# Tuning a nanobody against a DUF5615 domain-containing protein

The target is a DUF5615 domain-containing protein: MTKRKSSRVPDRLTILLDQNVPQAVVSWLKLLKPTWAVFHTGDVGLSGKSDEEVFAWAQQQGAVVVTFDEDFADGRSFPAQRHHGIVRLRVWPTTIEETEQALGRLLSEVTEAELTTSLIIVDRSRIRVRTRPQ

The starting nanobody, numbered sequentially along its chain: QVQLQESGGGLVQPGGSLRLSCAASGSDFSALVLGWYRQVPGKERELVATILRGGITIFADSARGRFTISRGNAKNTVYLQMNNLKPEDTAVYYCWSLDIDTGQPPTWGQGTQVTVSS

Computed backbone of the complex, before any changes:
Amino acid sequence: MTKRKSSRVPDRLTILLDQNVPQAVVSWLKLLKPTWAVFHTGDVGLSGKSDEEVFAWAQQQGAVVVTFDEDFADGRSFPAQRHHGIVRLRVWPTTIEETEQALGRLLSEVTEAELTTSLIIVDRSRIRVRTRPQ
Amino acid sequence: QVQLQESGGGLVQPGGSLRLSCAASGSDFSALVLGWYRQVPGKERELVATILRGGITIFADSARGRFTISRGNAKNTVYLQMNNLKPEDTAVYYCWSLDIDTGQPPTWGQGTQVTVSS
Repeated sequence: MTKRKSSRVPDRLTILLDQNVPQAVVSWLKLLKPTWAVFHTGDVGLSGKSDEEVFAWAQQQGAVVVTFDEDFADGRSFPAQRHHGIVRLRVWPTTIEETEQALGRLLSEVTEAELTTSLIIVDRSRIRVRTRPQ
Repeated sequence: QVQLQESGGGLVQPGGSLRLSCAASGSDFSALVLGWYRQVPGKERELVATILRGGITIFADSARGRFTISRGNAKNTVYLQMNNLKPEDTAVYYCWSLDIDTGQPPTWGQGTQVTVSS
């Protein structure tokens, strides 16, 4: 008898937050999602590294990248034509409170499946989801 | 120092409802992120619901549509209304709070048992 969805290996997302995300927000996200593997670029030796190096790490780990950096949502998101999820936070100012609220909207409105398959842009009023090309 | 006191747990039949309360003292309540986690013995603690300072609510998939979370700032209390309870909701429910701006560790309540059984 072949097992169906009820015996799934537990979903475990790996999240990489870029250096501009406040550390207090990193800690908060770990508390909200204790089964997620949440990293800051400083935790994994990526401080000061290029967007290409950050993306390469994320590819190797199957990680969702969360960033304020527009370049991840633009031309630099074309390498390999695949990613494991990119979230661009378009909120100002980039305070703890604004970042918390943006991530709160993301977590409230976007599924884990969408997180790992999409380029997502979060601003103050809306979330735009663009599914990864096949 | 924040102190959290949970109440409202108990035994309830499947399909029933319970309202959990968590009274907070010793801090500016309006500055706190608040929420509820639960733990089934032998399993990892999991998020049930949280409410951010701005009122955004976040729910686990298992709770969405059945549970609501609210904060009564005048009473320094966060509430979890649980409707249409199922046996798999049986767990110890923990209130927690976090002052995200200070970097202080979260504060946890002692837990309240919810048992859904016929």

All structures and binding effects here are computed predictions, not experimental results.

## Round 1: p.Ile58Leu

The binder's Ile58, in CDR2, rests against the target's Leu107. Is it true that p.Ile58Leu would impair recognition?

True, predicted recognition is impaired, and the starting design remains the parent. Leucine keeps the Leu107 contact and also reaches the target's Ser108, so the contacts don't explain the loss.

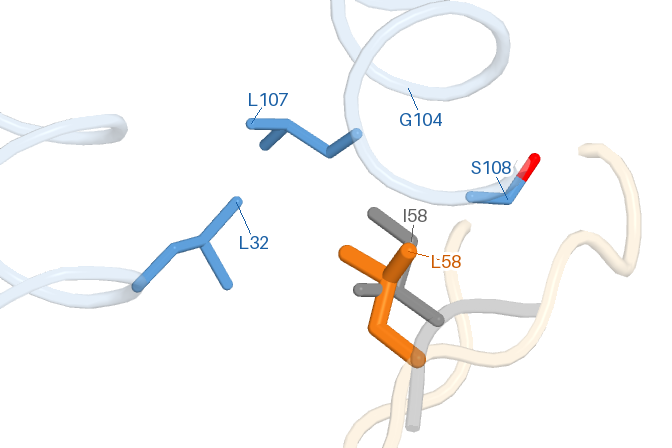
Here p.Ile58Leu appears with the target's Leu107 and Ser108, with the old side chain gray, the new one orange and target residues blue. Dashes in these pictures mark polar contacts in a single prediction; the discussion ignores those that don't recur across predictions.

## Round 2: p.Asp101Glu

In CDR3, the binder's Asp101 only grazes the target's Ile96. Is binding diminished in the p.Asp101Glu variant?

No, predicted binding is enhanced, and this becomes the parent. Glu101 settles against Ile96, although the binder's Ile100 lets go of the target's Ala24 and Val25. The extra methylene probably supplies nonpolar reach while preserving the charge.

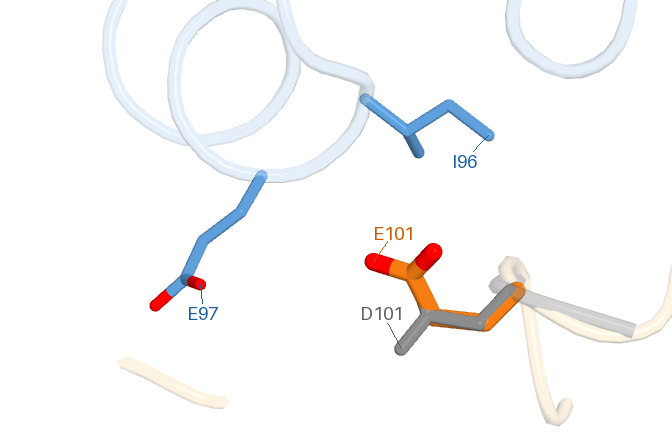
The site of p.Asp101Glu, with the target's Ile96 and Glu97.

## Round 3: p.Arg53Lys, p.Ile56His and p.Trp96Tyr

The binder's Arg53 forms a salt bridge with the target's Glu100, while Ile56 lies against the target's Gly104 and Arg105, and Trp96 against its Leu31. What does making p.Arg53Lys, p.Ile56His and p.Trp96Tyr together do?

It sharply impairs predicted binding, leaving no reliable bound arrangement. Lysine keeps the charge but lacks arginine's reach, and the other changes add polarity at packing sites. Any of them could be responsible.

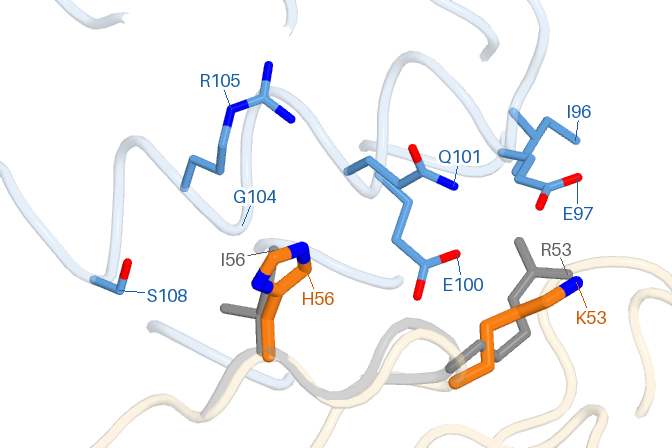
The changes p.Arg53Lys and p.Ile56His, overlaid on the parent's pose with the target's Glu100, Gly104 and Arg105.

## Round 4: p.Arg53His

Does p.Arg53His alone, replacing the CDR2 partner of the target's Glu100, reduce the binder's hold?

Yes, the predicted hold is greatly reduced, and the binder cannot be placed with confidence. Histidine is shorter and mostly uncharged at neutral pH, so the salt bridge is the likely casualty.

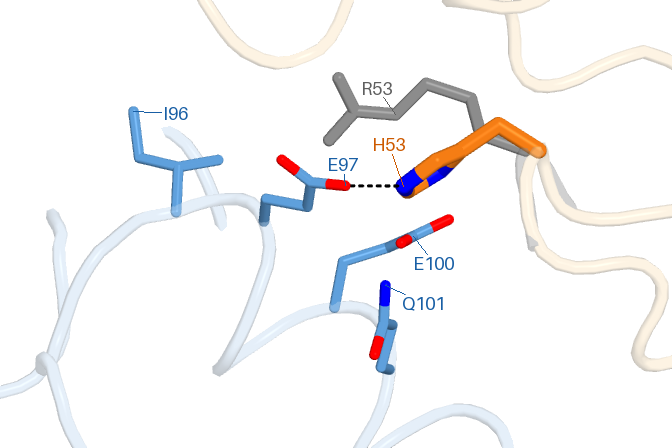
The site of p.Arg53His, with the target's Glu97, Glu100 and Gln101.

## Round 5: p.Arg53Trp, p.Ile58Asn and p.Leu98Ile

The binder's Arg53 pairs with the target's Glu100, Ile58 meets its Leu107, and Leu98 sits against its Trp28 and Leu31. Would p.Arg53Trp, p.Ile58Asn and p.Leu98Ile impair recognition?

They would, severely, in the prediction, and no convincing complex emerges. Losing arginine may be enough, though a polar residue at 58 or altered branching at 98 could contribute.

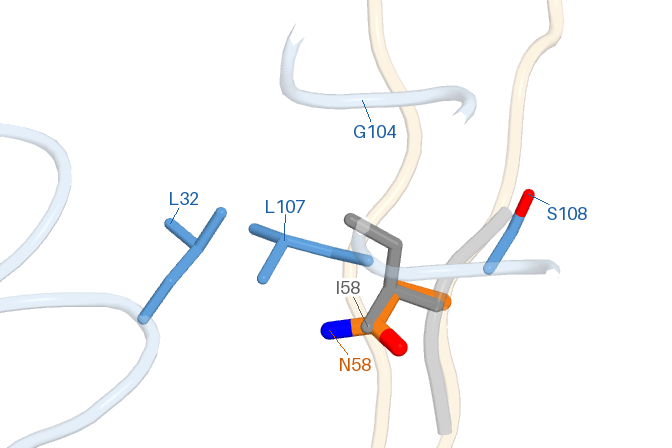
The change p.Ile58Asn, overlaid on the parent's pose with the target's Leu32 and Leu107.

## Round 6: p.Leu52Tyr, p.Ile100Leu and p.Glu101Gln

The binder's Leu52 touches the target's Trp28 and Glu100, Ile100 touches its Trp28 and Ile96, and Glu101 also leans on Ile96. Is binding diminished with p.Leu52Tyr, p.Ile100Leu and p.Glu101Gln?

Yes, predicted binding falls steeply, and the binder's position becomes uncertain. Reshaping side chains around Trp28 may spoil a close fit, but that cannot be separated from the lost charge at 101.

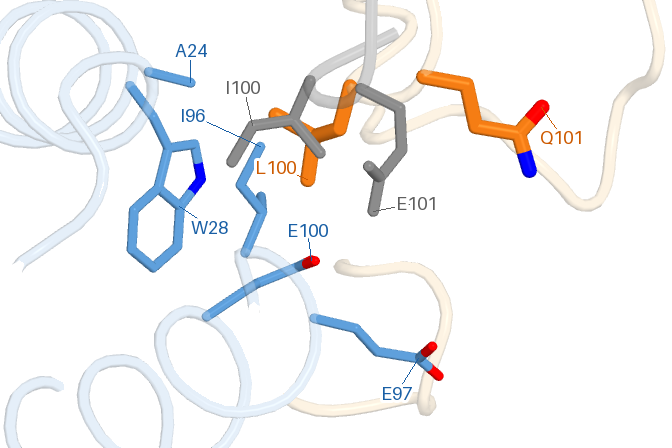
The changes p.Ile100Leu and p.Glu101Gln, overlaid on the parent's pose with the target's Trp28 and Ile96.

## Round 7: p.Pro106Trp

Pro106, in the binder's CDR3, nestles against the target's Leu31. What does p.Pro106Trp do to binding?

It greatly impairs predicted binding. Tryptophan still touches Leu31, and the backbone of the binder's Thr57 gains a hydrogen bond to the target's Ser108. However, framework residues Tyr37 and Trp108 both lose Leu31, including Tyr37's hydrogen bond to its backbone. The large ring probably crowds its neighbors away.

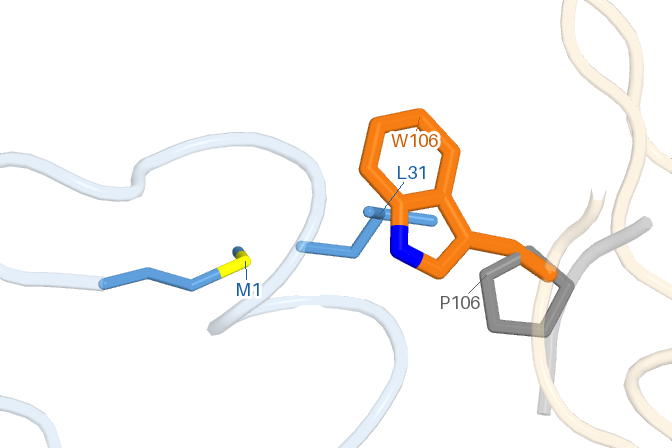
The site of p.Pro106Trp, with the target's Met1 and Leu31.

## Round 8: p.Leu98Lys

The binder's Leu98, also in CDR3, lies against the target's Trp28 and Leu31. Does p.Leu98Lys loosen the hold?

Yes, the predicted hold is far weaker, with no trustworthy pose. Burying a charge against these nonpolar side chains probably costs water contacts that nothing replaces.

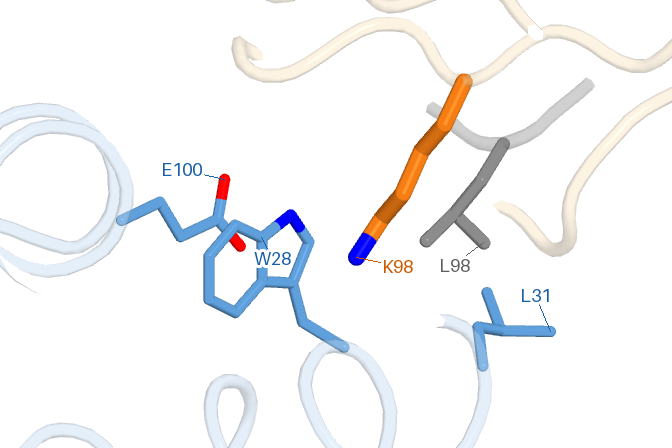
The site of p.Leu98Lys, with the target's Trp28, Leu31 and Glu100.

## Round 9: p.Ile100Phe

The binder's Ile100 contacts the target's Trp28 and Ile96. Is it true that p.Ile100Phe would impair recognition?

True, predicted recognition suffers badly, and no dependable binding mode is found. Both residues are hydrophobic, which points to shape: a rigid ring may not fit where isoleucine does.

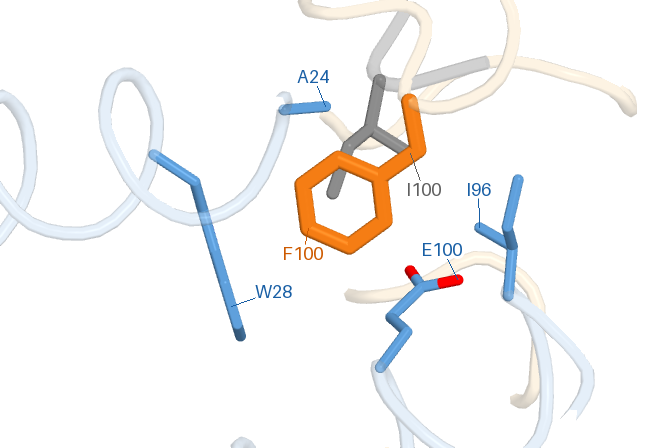
The site of p.Ile100Phe, with the target's Ala24, Trp28 and Ile96.

## Round 10: p.Leu52Ala, p.Arg53Met and p.Thr57Trp

In the binder's CDR2, Leu52 meets the target's Trp28 and Glu100, Arg53 pairs with Glu100, and Thr57 brushes the target's Ser108. Do p.Leu52Ala, p.Arg53Met and p.Thr57Trp diminish binding?

Yes, predicted binding is much diminished, and the docking is unresolved. Alanine offers less packing surface, methionine cannot form a salt bridge, and tryptophan adds bulk. Their individual effects are unknown.

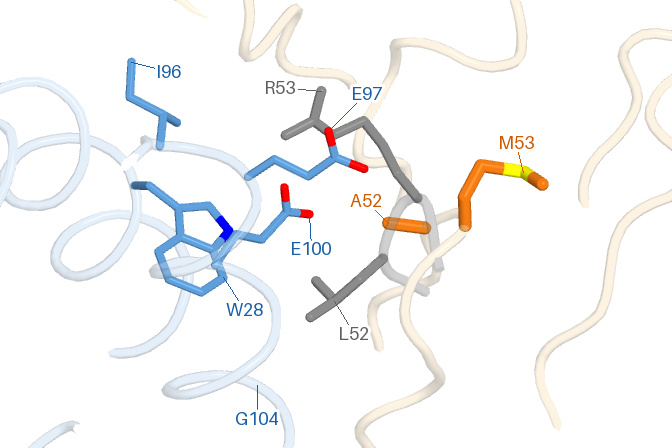
The changes p.Leu52Ala and p.Arg53Met, overlaid on the parent's pose with the target's Trp28 and Glu100.

## Round 11: p.Thr57Ser, p.Ile58Val and p.Ile100Val

The binder's Thr57 skims the target's Ser108, Ile58 meets its Leu107, and Ile100 spans its Trp28 and Ile96. What happens when p.Thr57Ser, p.Ile58Val and p.Ile100Val each remove a carbon?

Predicted binding is strongly impaired. Ser57 and Val58 keep the same partners, but Val100 retains only Ile96, and the binder's Tyr37 and Trp108 stop packing against the target's Leu31. Together, the smaller side chains probably leave the interface underfilled.

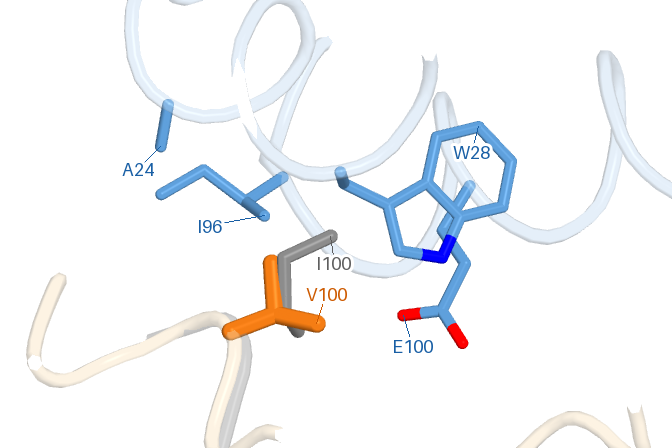
The site of p.Ile100Val, with the target's Trp28 and Ile96.

## Round 12: p.Val33Asp, p.Leu34Phe and p.Gln104Arg

The binder's Val33, in CDR1, makes glancing contact with the target's Trp28 and Glu100, while its Leu34 and Gln104 have no consistent target contact. Do p.Val33Asp, p.Leu34Phe and p.Gln104Arg reduce the hold?

No, the predicted hold becomes much firmer, and this is the new parent. Asp33 hydrogen-bonds to Trp28, despite sitting near the like charge of Glu100. Phe34 and Arg104 still make no lasting contact. Elsewhere, the binder's Tyr37 reaches the target's Pro34, and the target's Ser108 gains packing from Ile58 and a hydrogen bond from Thr57's backbone.

A carboxylate suits tryptophan's ring NH, so Asp33 is a plausible contributor. But the other changes could reshape or steady the loops, and none can be credited alone.

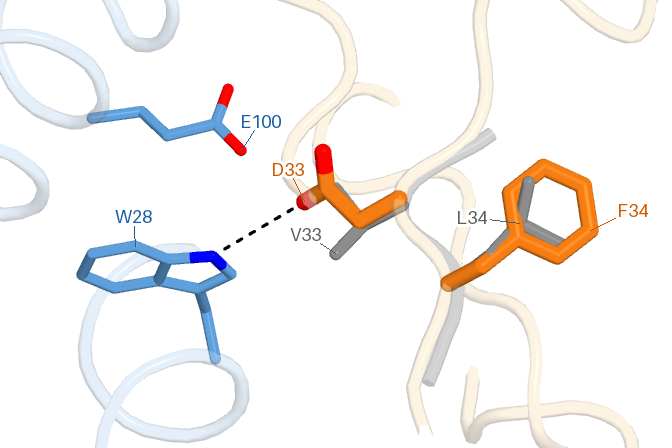
The changes p.Val33Asp and p.Leu34Phe, with the target's Trp28 and Glu100.

## Round 13: p.Arg53His, p.Ile56Gln and p.Glu101Leu

The binder's Arg53 still pairs with the target's Glu100, Ile56 covers its Gly104 and Arg105, and Glu101 meets its Ile96. Would p.Arg53His, p.Ile56Gln and p.Glu101Leu impair recognition?

Yes, predicted recognition drops sharply, without a credible bound structure. Histidine at 53 did this alone in round 4, so little can be learned about the other changes.

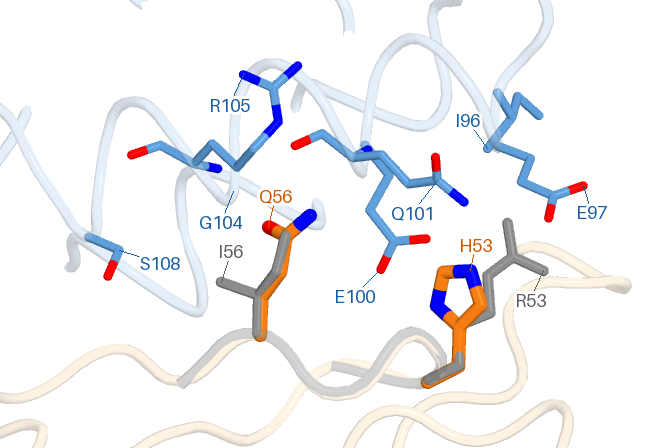
The changes p.Arg53His and p.Ile56Gln, overlaid on the parent's pose with the target's Glu100, Gly104 and Arg105.

## Round 14: p.Ile100Met, p.Glu101Arg and p.Pro106Trp

The binder's Ile100 now touches the target's Trp28, Ile96 and Glu100, with Glu101 against its Ile96 and Pro106 against its Leu31. Is binding diminished by p.Ile100Met, p.Glu101Arg and p.Pro106Trp?

Yes, predicted binding is diminished. Met100 keeps isoleucine's partners and adds the target's Val25, while Arg101 trades Ile96 for the target's Glu97 without a salt bridge. Trp106 touches Leu31, but the binder's Trp108 again loses it. Crowding there is a reasonable suspect, though it is not isolated here.

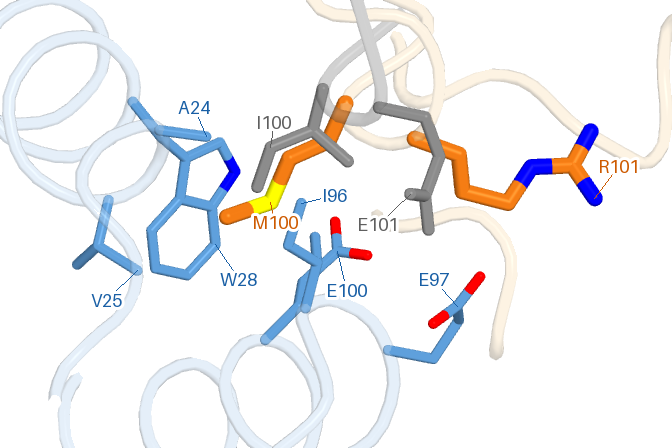
The changes p.Ile100Met and p.Glu101Arg, with the target's Val25, Trp28, Ile96 and Glu97.

## Round 15: p.Pro105Lys

The binder's Pro105, in CDR3, has no persistent contact with the target. What does p.Pro105Lys do to binding?

It leaves predicted binding about the same, and the parent is kept. Lysine also stays clear of the target, which probably explains why it matters so little.

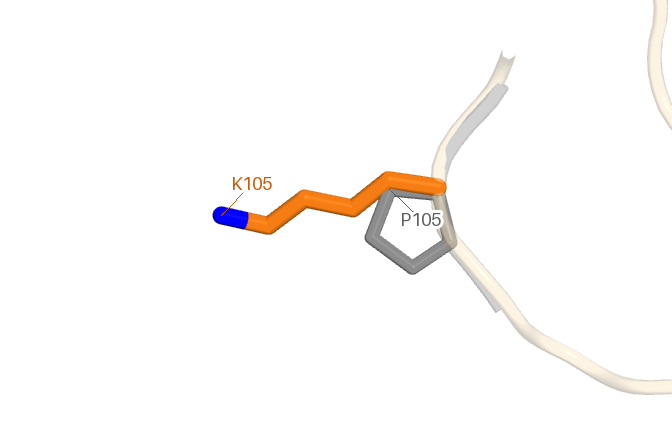
The site of p.Pro105Lys, with no target residue near enough to draw.

## What this target wants

The best design comes from round 12 and carries p.Val33Asp, p.Leu34Phe, p.Asp101Glu and p.Gln104Arg. Its interface is confidently modelled, and its predicted binding is far better than the starting design's.

Its sequence: QVQLQESGGGLVQPGGSLRLSCAASGSDFSALDFGWYRQVPGKERELVATILRGGITIFADSARGRFTISRGNAKNTVYLQMNNLKPEDTAVYYCWSLDIETGRPPTWGQGTQVTVSS

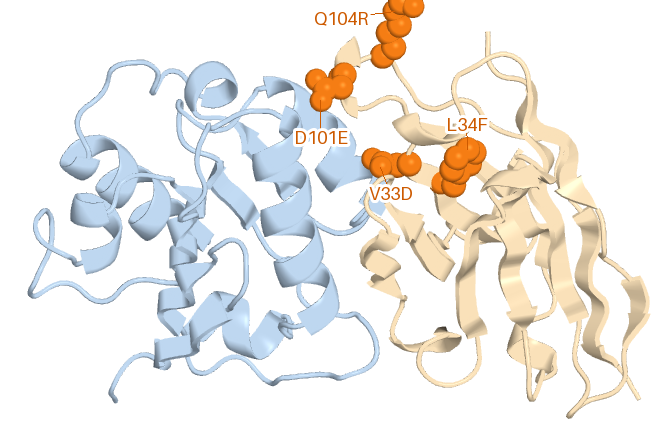
The final complex, with the target pale blue, the binder pale orange and the changed side chains as orange spheres.

The predictions favor close-fitting nonpolar cover for the target's Trp28, Leu31 and Leu32. The binder's Leu52, Leu98 and Ile100 surround Trp28, while Trp96, Leu98, Pro106 and framework residues Tyr37 and Trp108 gather around Leu31. Leu47, Thr50 and Trp96 cover Leu32. Along the target's other contacted helix, Ile56 meets Gly104 and Arg105, and Leu107 is better served by isoleucine than leucine at binder position 58.

Among polar residues, the predictions favor the binder's Arg53 opposite the target's Glu100, since every variant lacking it loses a dependable pose. They prefer glutamate to aspartate at binder position 101, beside the target's Ile96. Asp33 offers Trp28 a hydrogen bond, but is supported only in combination with Phe34 and Arg104.

In the binder, the predictions argue against replacing Arg53, putting lysine at 98, adding bulky rings at 100 or 106, or trimming 57, 58 and 100 together.